# Reading a Helical Binder Against an XRE Family Transcriptional Regulator

The target is an XRE family transcriptional regulator from Kurthia, possibly a single domain of it.

Target sequence: MNREEIIQIVSEKIKLIRTENSYTQDQMADIVGISKKTLVQIEKQRIACGWNVAVTICALFRDSTILQNVMGGDPLEVIELTAHDCITRPMKTTPNTNVWWKTLEETTAYRLQQNLLSHHYRIVDTEGFRIFTSFDEPLTRDHYAKIQ

Starting binder, the first working design: SEELIEELIEKVVEILKIMNKDKDDNAKLYNQFAEYLLKLVKLLISMDELQEAKFFLLQAEVYIEISDKITPKIIEKYKEVKKEYEQKVKESQ

A model of the two together, with the target as the first chain:
């Protein structure tokens, strides 16, 4: 999933995200930092949102069920990976979101997984920590091999 | 059983992928998605997997609330499953 795809996804779902939160168009426009006219045009699919708007939506609405279901869980992880080759800081996974992850390989210590919706990869340990994630499959597989 | 859970999750993900590509709110897809979510919740309640059951129940609630095209049959099923979940939670306290 790349920047252009994220812009398209957010543009198509922004109305549902607003409705999920019971915001008016005036309220949503103010929250996002755009004009009401611009928001209306995005919601009618006449224009796409900008990248800065897409990032703002992912940050301020990270807990949105609609947004999580298009991104495969954590929208901030997905947008971070458009800027960085990988993320290596350990982070505790949310067990409920594990439904969005397919295990590709498993050892006694680690699982190599791919997201069913965003298609990015991660490595999780037996304690439930994501210790590595990337959109780059060869990079992730090389790391997976090294940490065994 | 774990196999039945995995089959229901695969079905939920399949429908969700189709919904994510659809630019319009497709009433048939939203009703089908809610139906399979509620089947999954009911199974998870029966297995005492209450945290997972809550996660999928809240998902069903969101899609029922944002769509004006959910059938009364699905809404009644949701209310039944929510009541069953709440009773199970109370019994576990």
């Amino acid at each position: 999933m790349n920047r252009e795809e994220i812009i398209q996804i957010v543009s198509e779902k922004i109305k549902l995200i607003r409705t999920e939160n019971s915001y008016t168009q005036d309220q949503m426009a103010d929250i996002v930092g755009i004009s009401k006219k611009t928001l209306v045009q995005i919601e009618k699919q006449r224009i796409a949102c900008g990248w800065n708007v897409a990032v703002t939506i992912c940050a301020l609405f990270r807990d949105s069920t609609i947004l999580q279901n298009v991104m495969g869980g954590d929208p901030l992880e997905v947008i971070e990976l458009t800027a960085h080759d990988c993320i290596t800081r350990p982070m505790k996974t949310t067990p409920n979101t594990n439904v969005w992850w397919k295990t590709l390989e498993e050892t006694t210590a680690y699982r190599l997984q791919q997201n069913l919706l965003s298609h990015h990869y991660r490595i999780v340990d037996t304690e439930g920590f994501r210790i590595f994630t990337s959109f780059d499959e060869p990079l992730t597989r090389d790391h997976y091999a090294k940490i065994q | 059983s774990e196999e039945l859970i995995e089959e229901l999750i695969e079905k939920v993900v399949e429908i969700l992928k189709i919904m994510n590509k659809d630019k319009d709110d497709n009433a048939k897809l939203y009703n089908q998605f809610a139906e399979y979510l509620l089947k999954l919740v009911k199974l998870l309640i029966s297995m005492d997997e209450l945290q997972e059951a809550k996660f999928f129940l809240l998902q069903a609630e969101v899609y029922i609330e944002i769509s004006d095209k959910i059938t009364p049959k699905i809404i009644e099923k949701y209310k039944e499953v929510k009541k069953e979940y709440e009773q199970k939670v109370k019994e576990s306290q």

All the structures and binding effects described here come from computation; none has been measured.

## Helix 1, beside target Asn69 and Val70

True or false: Asn20→Phe, on the binder's first helix, would cost the binder some of its binding to the target?

True, and the predicted loss is large, so the working design stays as it is. Asn20 uses its side chain to hydrogen-bond the backbone of target Asn69 and also rests on target Val70. Phe20 still touches both residues, but the hydrogen bond is gone, and nearby Lys17 lets go of target Leu116 and Leu117. A plausible reading is that a bulky, nonpolar ring suits this spot poorly.

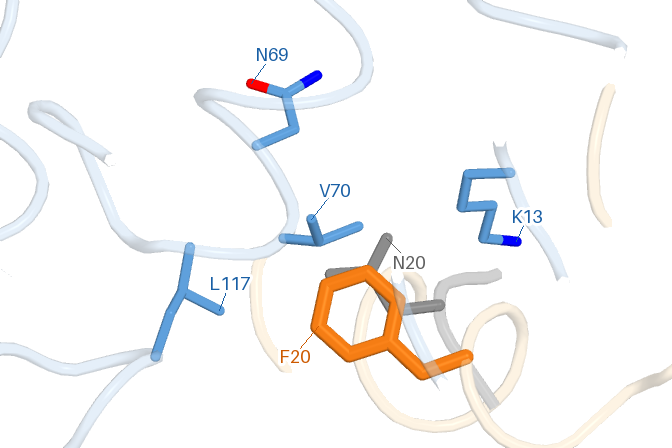
Asn20→Phe with the old side chain in gray, the new one in orange and target Lys13, Asn69, Val70 and Leu117 in blue. Throughout, dashed lines are the polar contacts of just the one model drawn; the discussion ignores those that don't recur across predictions.

One residue back on the same helix, Met19 only grazes target Lys13. After Met19→Phe, how well does this binder bind?

Probably much less well than before, and the mutation is not kept. The variant has no reliably predicted bound pose, so there are no new contacts to read. With so little contact at Met19 to begin with, the interface doesn't explain the size of this loss.

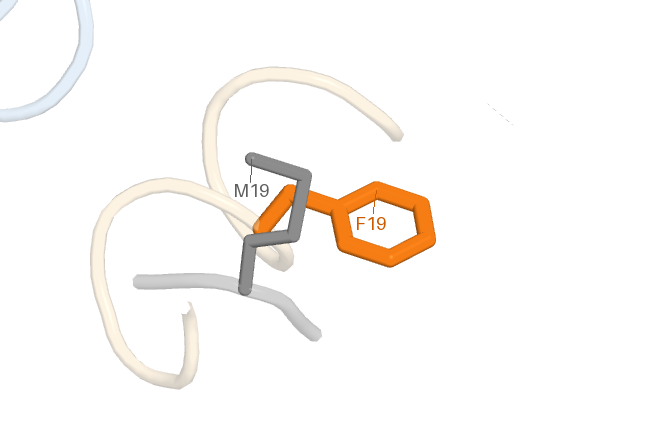
Met19→Phe laid onto the earlier design's pose, with no target residue close enough to be drawn.

Now take three mutations together, two on helix 1 and one on helix 3: Met19→Glu/Asn20→Glu/Phe55→Ser. Would they be a gain or a loss for binding to the target?

A loss, predicted to be large, and the working design is unchanged. In that design Asn20 holds target Asn69 and Val70, while Phe55 lies against target Asn96. The variant again lacks a dependable pose. Two added negative charges and a missing aromatic ring could each hurt, but nothing here separates them.

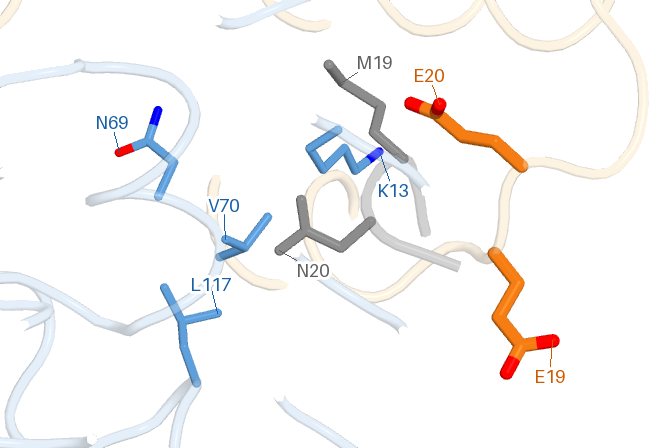
Asn20→Glu and Met19→Glu laid onto the earlier design's pose, near target Lys13, Asn69, Val70 and Leu117.

## Helix 3, facing target Thr65 and Trp100

The next variant touches all three helices: Leu16→Asn/Phe33→Val/Gln59→Glu. Following these mutations, how does the binder compare with the working design in its binding to the target?

It is predicted to bind far worse, so the working design stands. Leu16 packs against target Asn69 and Trp100, Phe33 sits at the margin near Asn69, and Gln59 touches target Thr65 and hydrogen-bonds Asn69. No trustworthy pose shows what replaces these contacts. Swapping greasy Leu16 for a polar residue may contribute, though the three changes cannot be told apart.

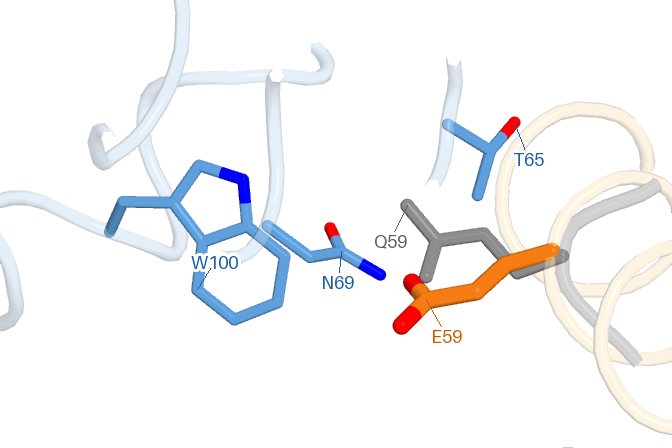
Gln59→Glu laid onto the earlier design's pose, near target Thr65, Asn69 and Trp100.

Stay on helix 3 for Phe55→Tyr/Gln59→Met/Glu65→Arg. Does this trio leave binding intact?

Yes, and it is predicted to improve it; all three mutations are carried forward. Tyr55 keeps the contact with target Asn96 and adds a hydrogen bond to Trp100. Met59 gives up the hydrogen bond to Asn69 but now packs on Trp100 as well as Thr65. Arg65, where Glu65 had no steady contact, hydrogen-bonds the backbone of target Glu20. The new contacts fit the gain, but it belongs to the trio, not to any one member.

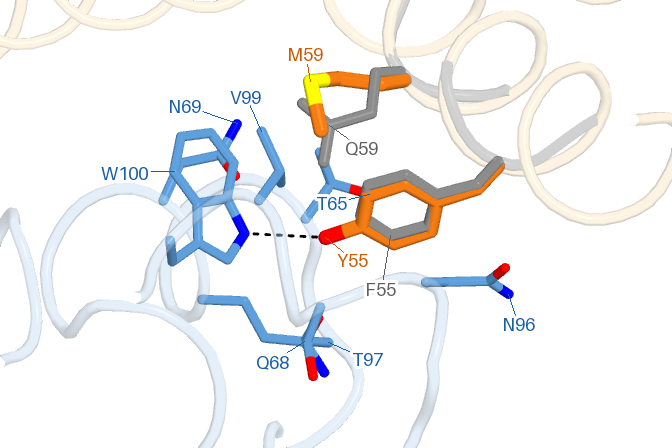
Phe55→Tyr and Gln59→Met beside target Thr65, Gln68, Asn69, Asn96, Thr97, Val99 and Trp100.

Assume Leu58→Lys, also on helix 3, were introduced into this improved design. Is binding to the target predicted to drop?

No, it's predicted to rise, and Lys58 joins the working design. Leu58 has no steady partner on the target, and Lys58 only brushes Thr65. Nearby, Arg65 now packs on target Glu20 too. As a single mutation, this one earns the credit for the gain, but such modest contacts leave the cause largely open.

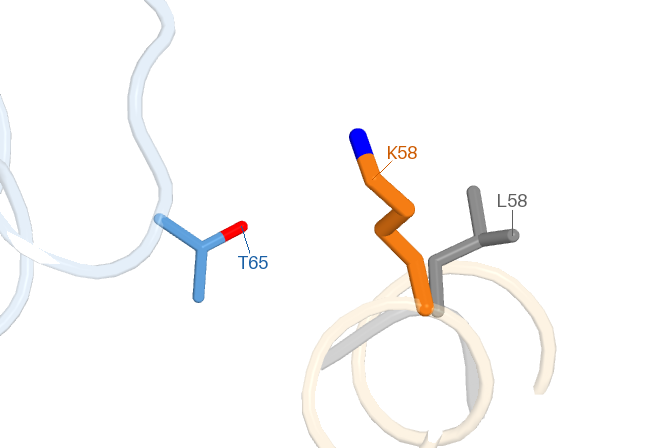
Leu58→Lys beside target Thr65.

## Both helices, from target Glu20 to Leu117

Back on helix 1, true or false: Lys21→Arg would cost the binder some of its binding to the target?

False; binding is predicted to hold at about the same level, and the working design keeps Lys21. Neither side chain has a steady contact with the target, and the positive charge is the same. Tyr55 does pick up target Thr97, with no clear effect on the prediction.

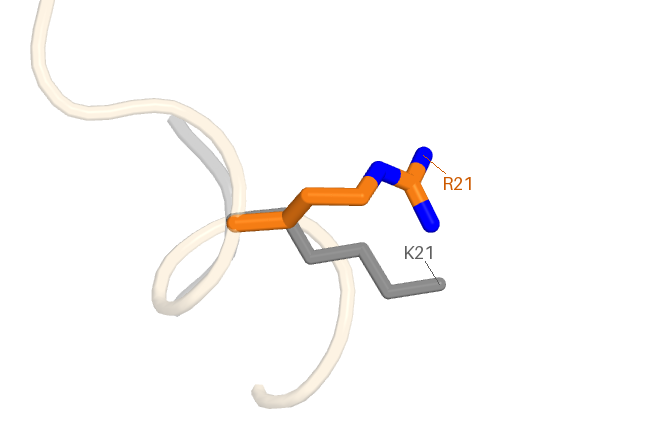
Lys21→Arg, with no target residue close enough to be drawn.

Helix 3 takes a more drastic set: Glu52→Arg/Tyr63→His/Arg65→Leu. After these, how well does this binder bind?

Probably about as well as before, so the set is not adopted. That is surprising from the contacts. Tyr63 had packed on target Ile66 and hydrogen-bonded Asn69, and Arg65 had held Glu20; their replacements touch nothing steadily. Position 52 stays at the margin near target Asn96. Binder Lys23 gains a salt bridge with target Glu12, which may offset part of what is lost.

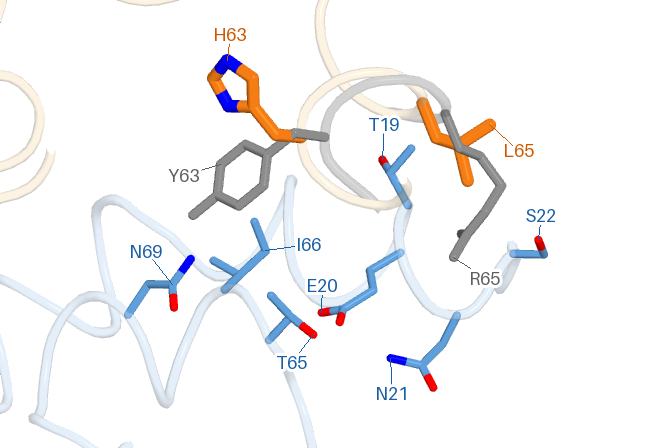
Arg65→Leu and Tyr63→His near target Thr19, Glu20, Asn21, Ser22, Thr65, Ile66 and Asn69.

Would Leu16→His/Gln51→Ser/Phe56→Leu, which spans helices 1 and 3, be a gain or a loss for binding to the target?

A loss, and a large one by prediction; the working design is untouched. His16 hydrogen-bonds the backbone of target Asn69 and reaches Val70 and Leu117, but it leaves Trp100. Leu56 only skims target Val99, where Phe56 had packed. Position 51 changes little. Less nonpolar and aromatic contact is a reasonable suspect, shared between positions 16 and 56.

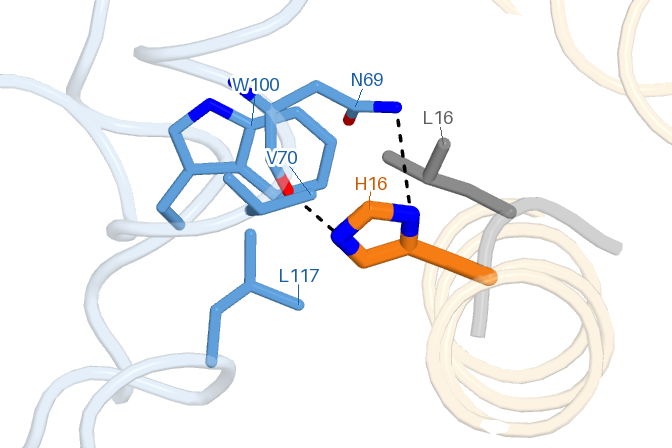
Leu16→His beside target Asn69, Val70, Trp100 and Leu117.

Met59 gets a test of its own. Following Met59→Arg, how does the binder compare with the working design in its binding to the target?

It is predicted to bind far worse, and Met59 stays. Met59 lies against target Thr65, Asn69 and Trp100. Arg59 keeps Thr65 and gains a hydrogen bond to Gln68, but loses the other two. The likely lesson is that a charged side chain is a poor substitute for a nonpolar one beside Trp100.

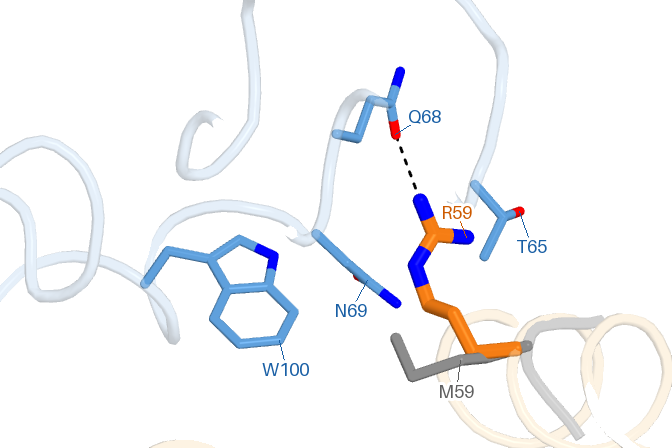
Met59→Arg beside target Thr65, Gln68, Asn69 and Trp100.

Does Leu16→Lys/Val62→Thr/Arg65→Lys leave binding intact?

No, it is predicted to impair it badly, and none of the three is kept. Yet the contacts look nearly whole. Lys16 still touches target Asn69 and Trp100, Thr62 still touches Glu20, Thr65 and Ile66, and Lys65 hydrogen-bonds both the Glu20 backbone and Ser22. Counting neighbors would miss this loss. Placing a charge at position 16 and a more polar residue at 62 may weaken nonpolar packing, but the shares are unknown.

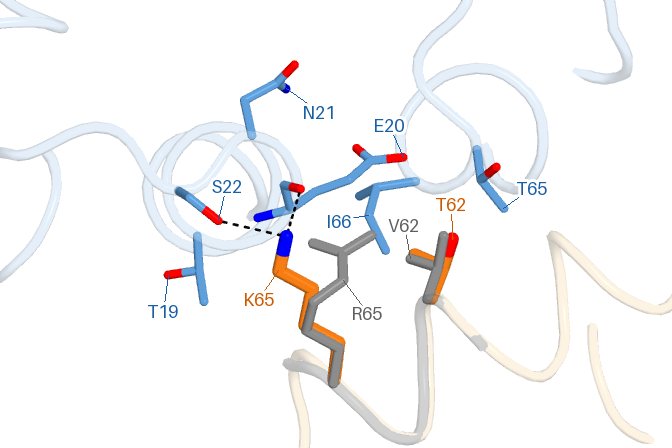
Val62→Thr and Arg65→Lys near target Thr19, Glu20, Asn21, Ser22, Thr65 and Ile66.

## Around target Asn96, Trp100 and Val70

Assume Tyr55→Glu, on helix 3, were introduced. Is binding to the target predicted to drop?

Yes, predicted to drop sharply, so Tyr55 remains. Glu55 still packs on target Asn96 but no longer hydrogen-bonds Trp100, and Arg65 loses its packing on Glu20. Trading an aromatic side chain for a negative charge probably suits this spot badly.

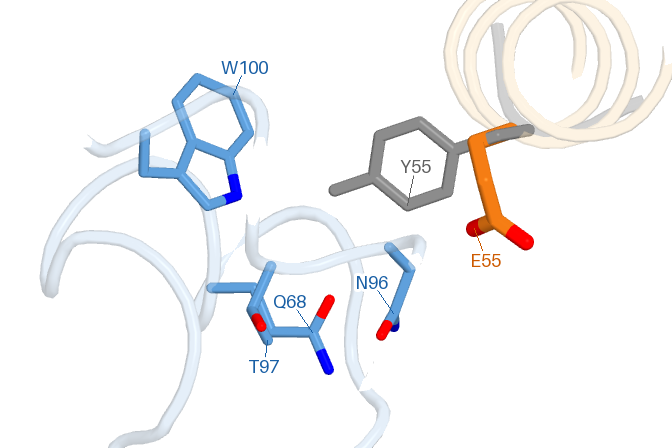
Tyr55→Glu beside target Gln68, Asn96, Thr97 and Trp100.

Position 20 comes up again, with a polar replacement. True or false: Asn20→Gln would cost the binder some of its binding to the target?

False; binding is predicted to stay about level, and the working design keeps Asn20. Gln20 loses the hydrogen bond to the Asn69 backbone but still rests on target Val70. Val12 and Val13 also gain contact with Trp100, which may compensate. So losing that hydrogen bond need not, by itself, be costly.

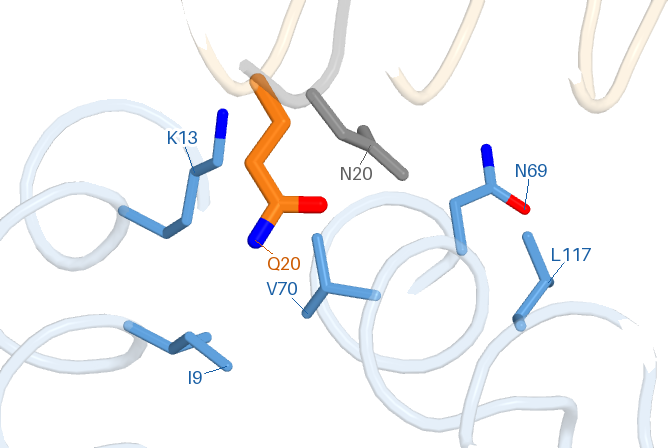
Asn20→Gln near target Ile9, Lys13, Asn69, Val70 and Leu117.

After Lys23→Met/Lys58→Glu/Val62→Ile, one mutation in a loop and two on helix 3, how well does this binder bind?

Probably far less well than before; the working design carries on without them. Met23 packs on target Glu12, which Lys23 only grazed. Glu58 loses the light touch on Thr65, Ile62 drops target Ile66, and Met59 lets go of Asn69. Reversing the charge at position 58 might matter, but these small shifts do not settle it.

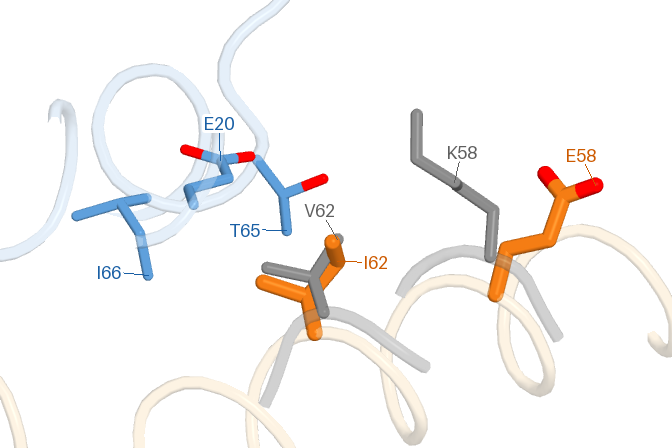
Val62→Ile and Lys58→Glu near target Glu20, Thr65 and Ile66.

Would Tyr55→Leu/Lys58→His/Tyr63→Leu, all on helix 3, be a gain or a loss for binding to the target?

A loss, again predicted to be large, and all three are dropped. No believable pose emerges. Tyr55 and Tyr63 hydrogen-bond target Trp100 and Asn69, respectively, and leucine side chains cannot do that. This may be part of the reason, with the effect of His58 mixed in.

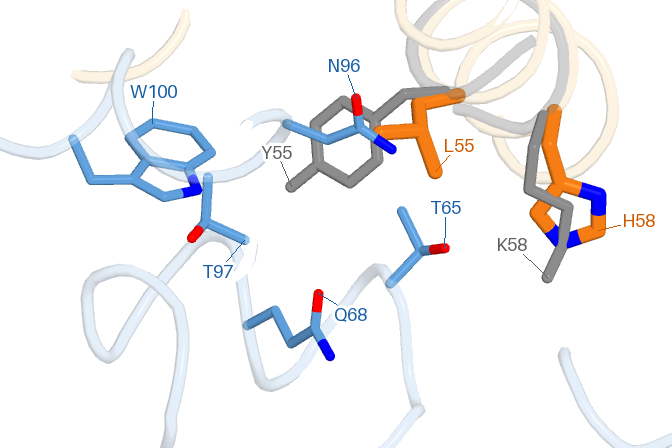
Tyr55→Leu and Lys58→His laid onto the earlier design's pose, near target Thr65, Gln68, Asn96, Thr97 and Trp100.

## From target Ile66 to Trp100 and Leu116

Following Val12→Ile/Val13→Ala on helix 1 and Tyr63→Trp on helix 3, how does the binder compare with the working design in its binding to the target?

It is predicted to bind better, and all three mutations are carried forward. Ile12 packs on target Trp100, which Val12 did not steadily reach. Ala13 keeps Leu116, and Trp63 keeps both Ile66 and the hydrogen bond to Asn69. Nearby, Ile9 gains Trp100, and Glu10 forms a salt bridge with target Lys102. Some contacts at Lys17, Val62 and Arg65 disappear. Added nonpolar contact with Trp100 may help, though the credit stays with the group.

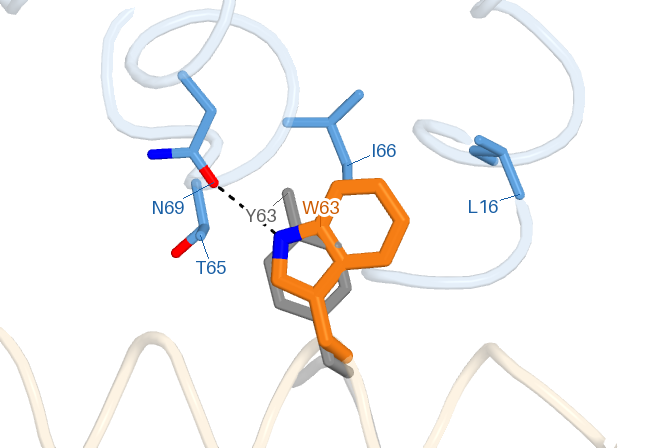
Tyr63→Trp beside target Leu16, Thr65, Ile66 and Asn69.

## The whole interface

That variant is the best design overall, predicted to bind far better than the starting binder. It carries Val12→Ile, Val13→Ala, Phe55→Tyr, Leu58→Lys, Gln59→Met, Tyr63→Trp and Glu65→Arg.

Best design: SEELIEELIEKIAEILKIMNKDKDDNAKLYNQFAEYLLKLVKLLISMDELQEAKYFLKMAEVWIRISDKITPKIIEKYKEVKKEYEQKVKESQ

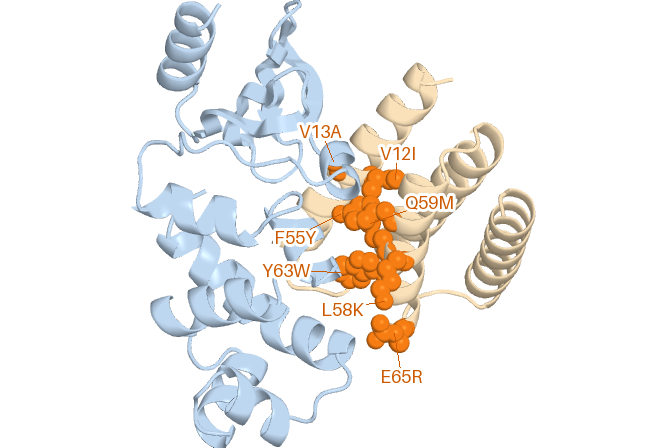
The whole final complex, with the target in pale blue, the binder in pale orange and the side chains that differ from the start as orange spheres.

What does this target want from a binder? The predictions favor two helices closing around Trp100, with nonpolar and aromatic side chains against it. Binder positions 9, 12, 16, 55, 56 and 59 do most of this work. Met59 is well supported, since arginine alone is costly there. Tyr55 is too: glutamate alone is costly, and serine and leucine appear only in losing groups. Leu16 looks valuable, as asparagine, histidine and lysine all sit in losing variants, but each came with other mutations.

Around target Asn69 and Val70, position 20 favors a modest polar side chain: asparagine and glutamine are predicted to serve about equally, while phenylalanine is not tolerated. At position 63, tyrosine and tryptophan both meet Ile66 and Asn69, though histidine held level in one combination. Near target Glu20, Arg65 is a sensible choice rather than a proven necessity, and Lys58 is favored over leucine.

The main things to avoid are charge at positions 55 and 59 and a bulky ring at positions 19 and 20. The predictions also caution against trusting contacts alone: some variants keep most of theirs and still fall far behind.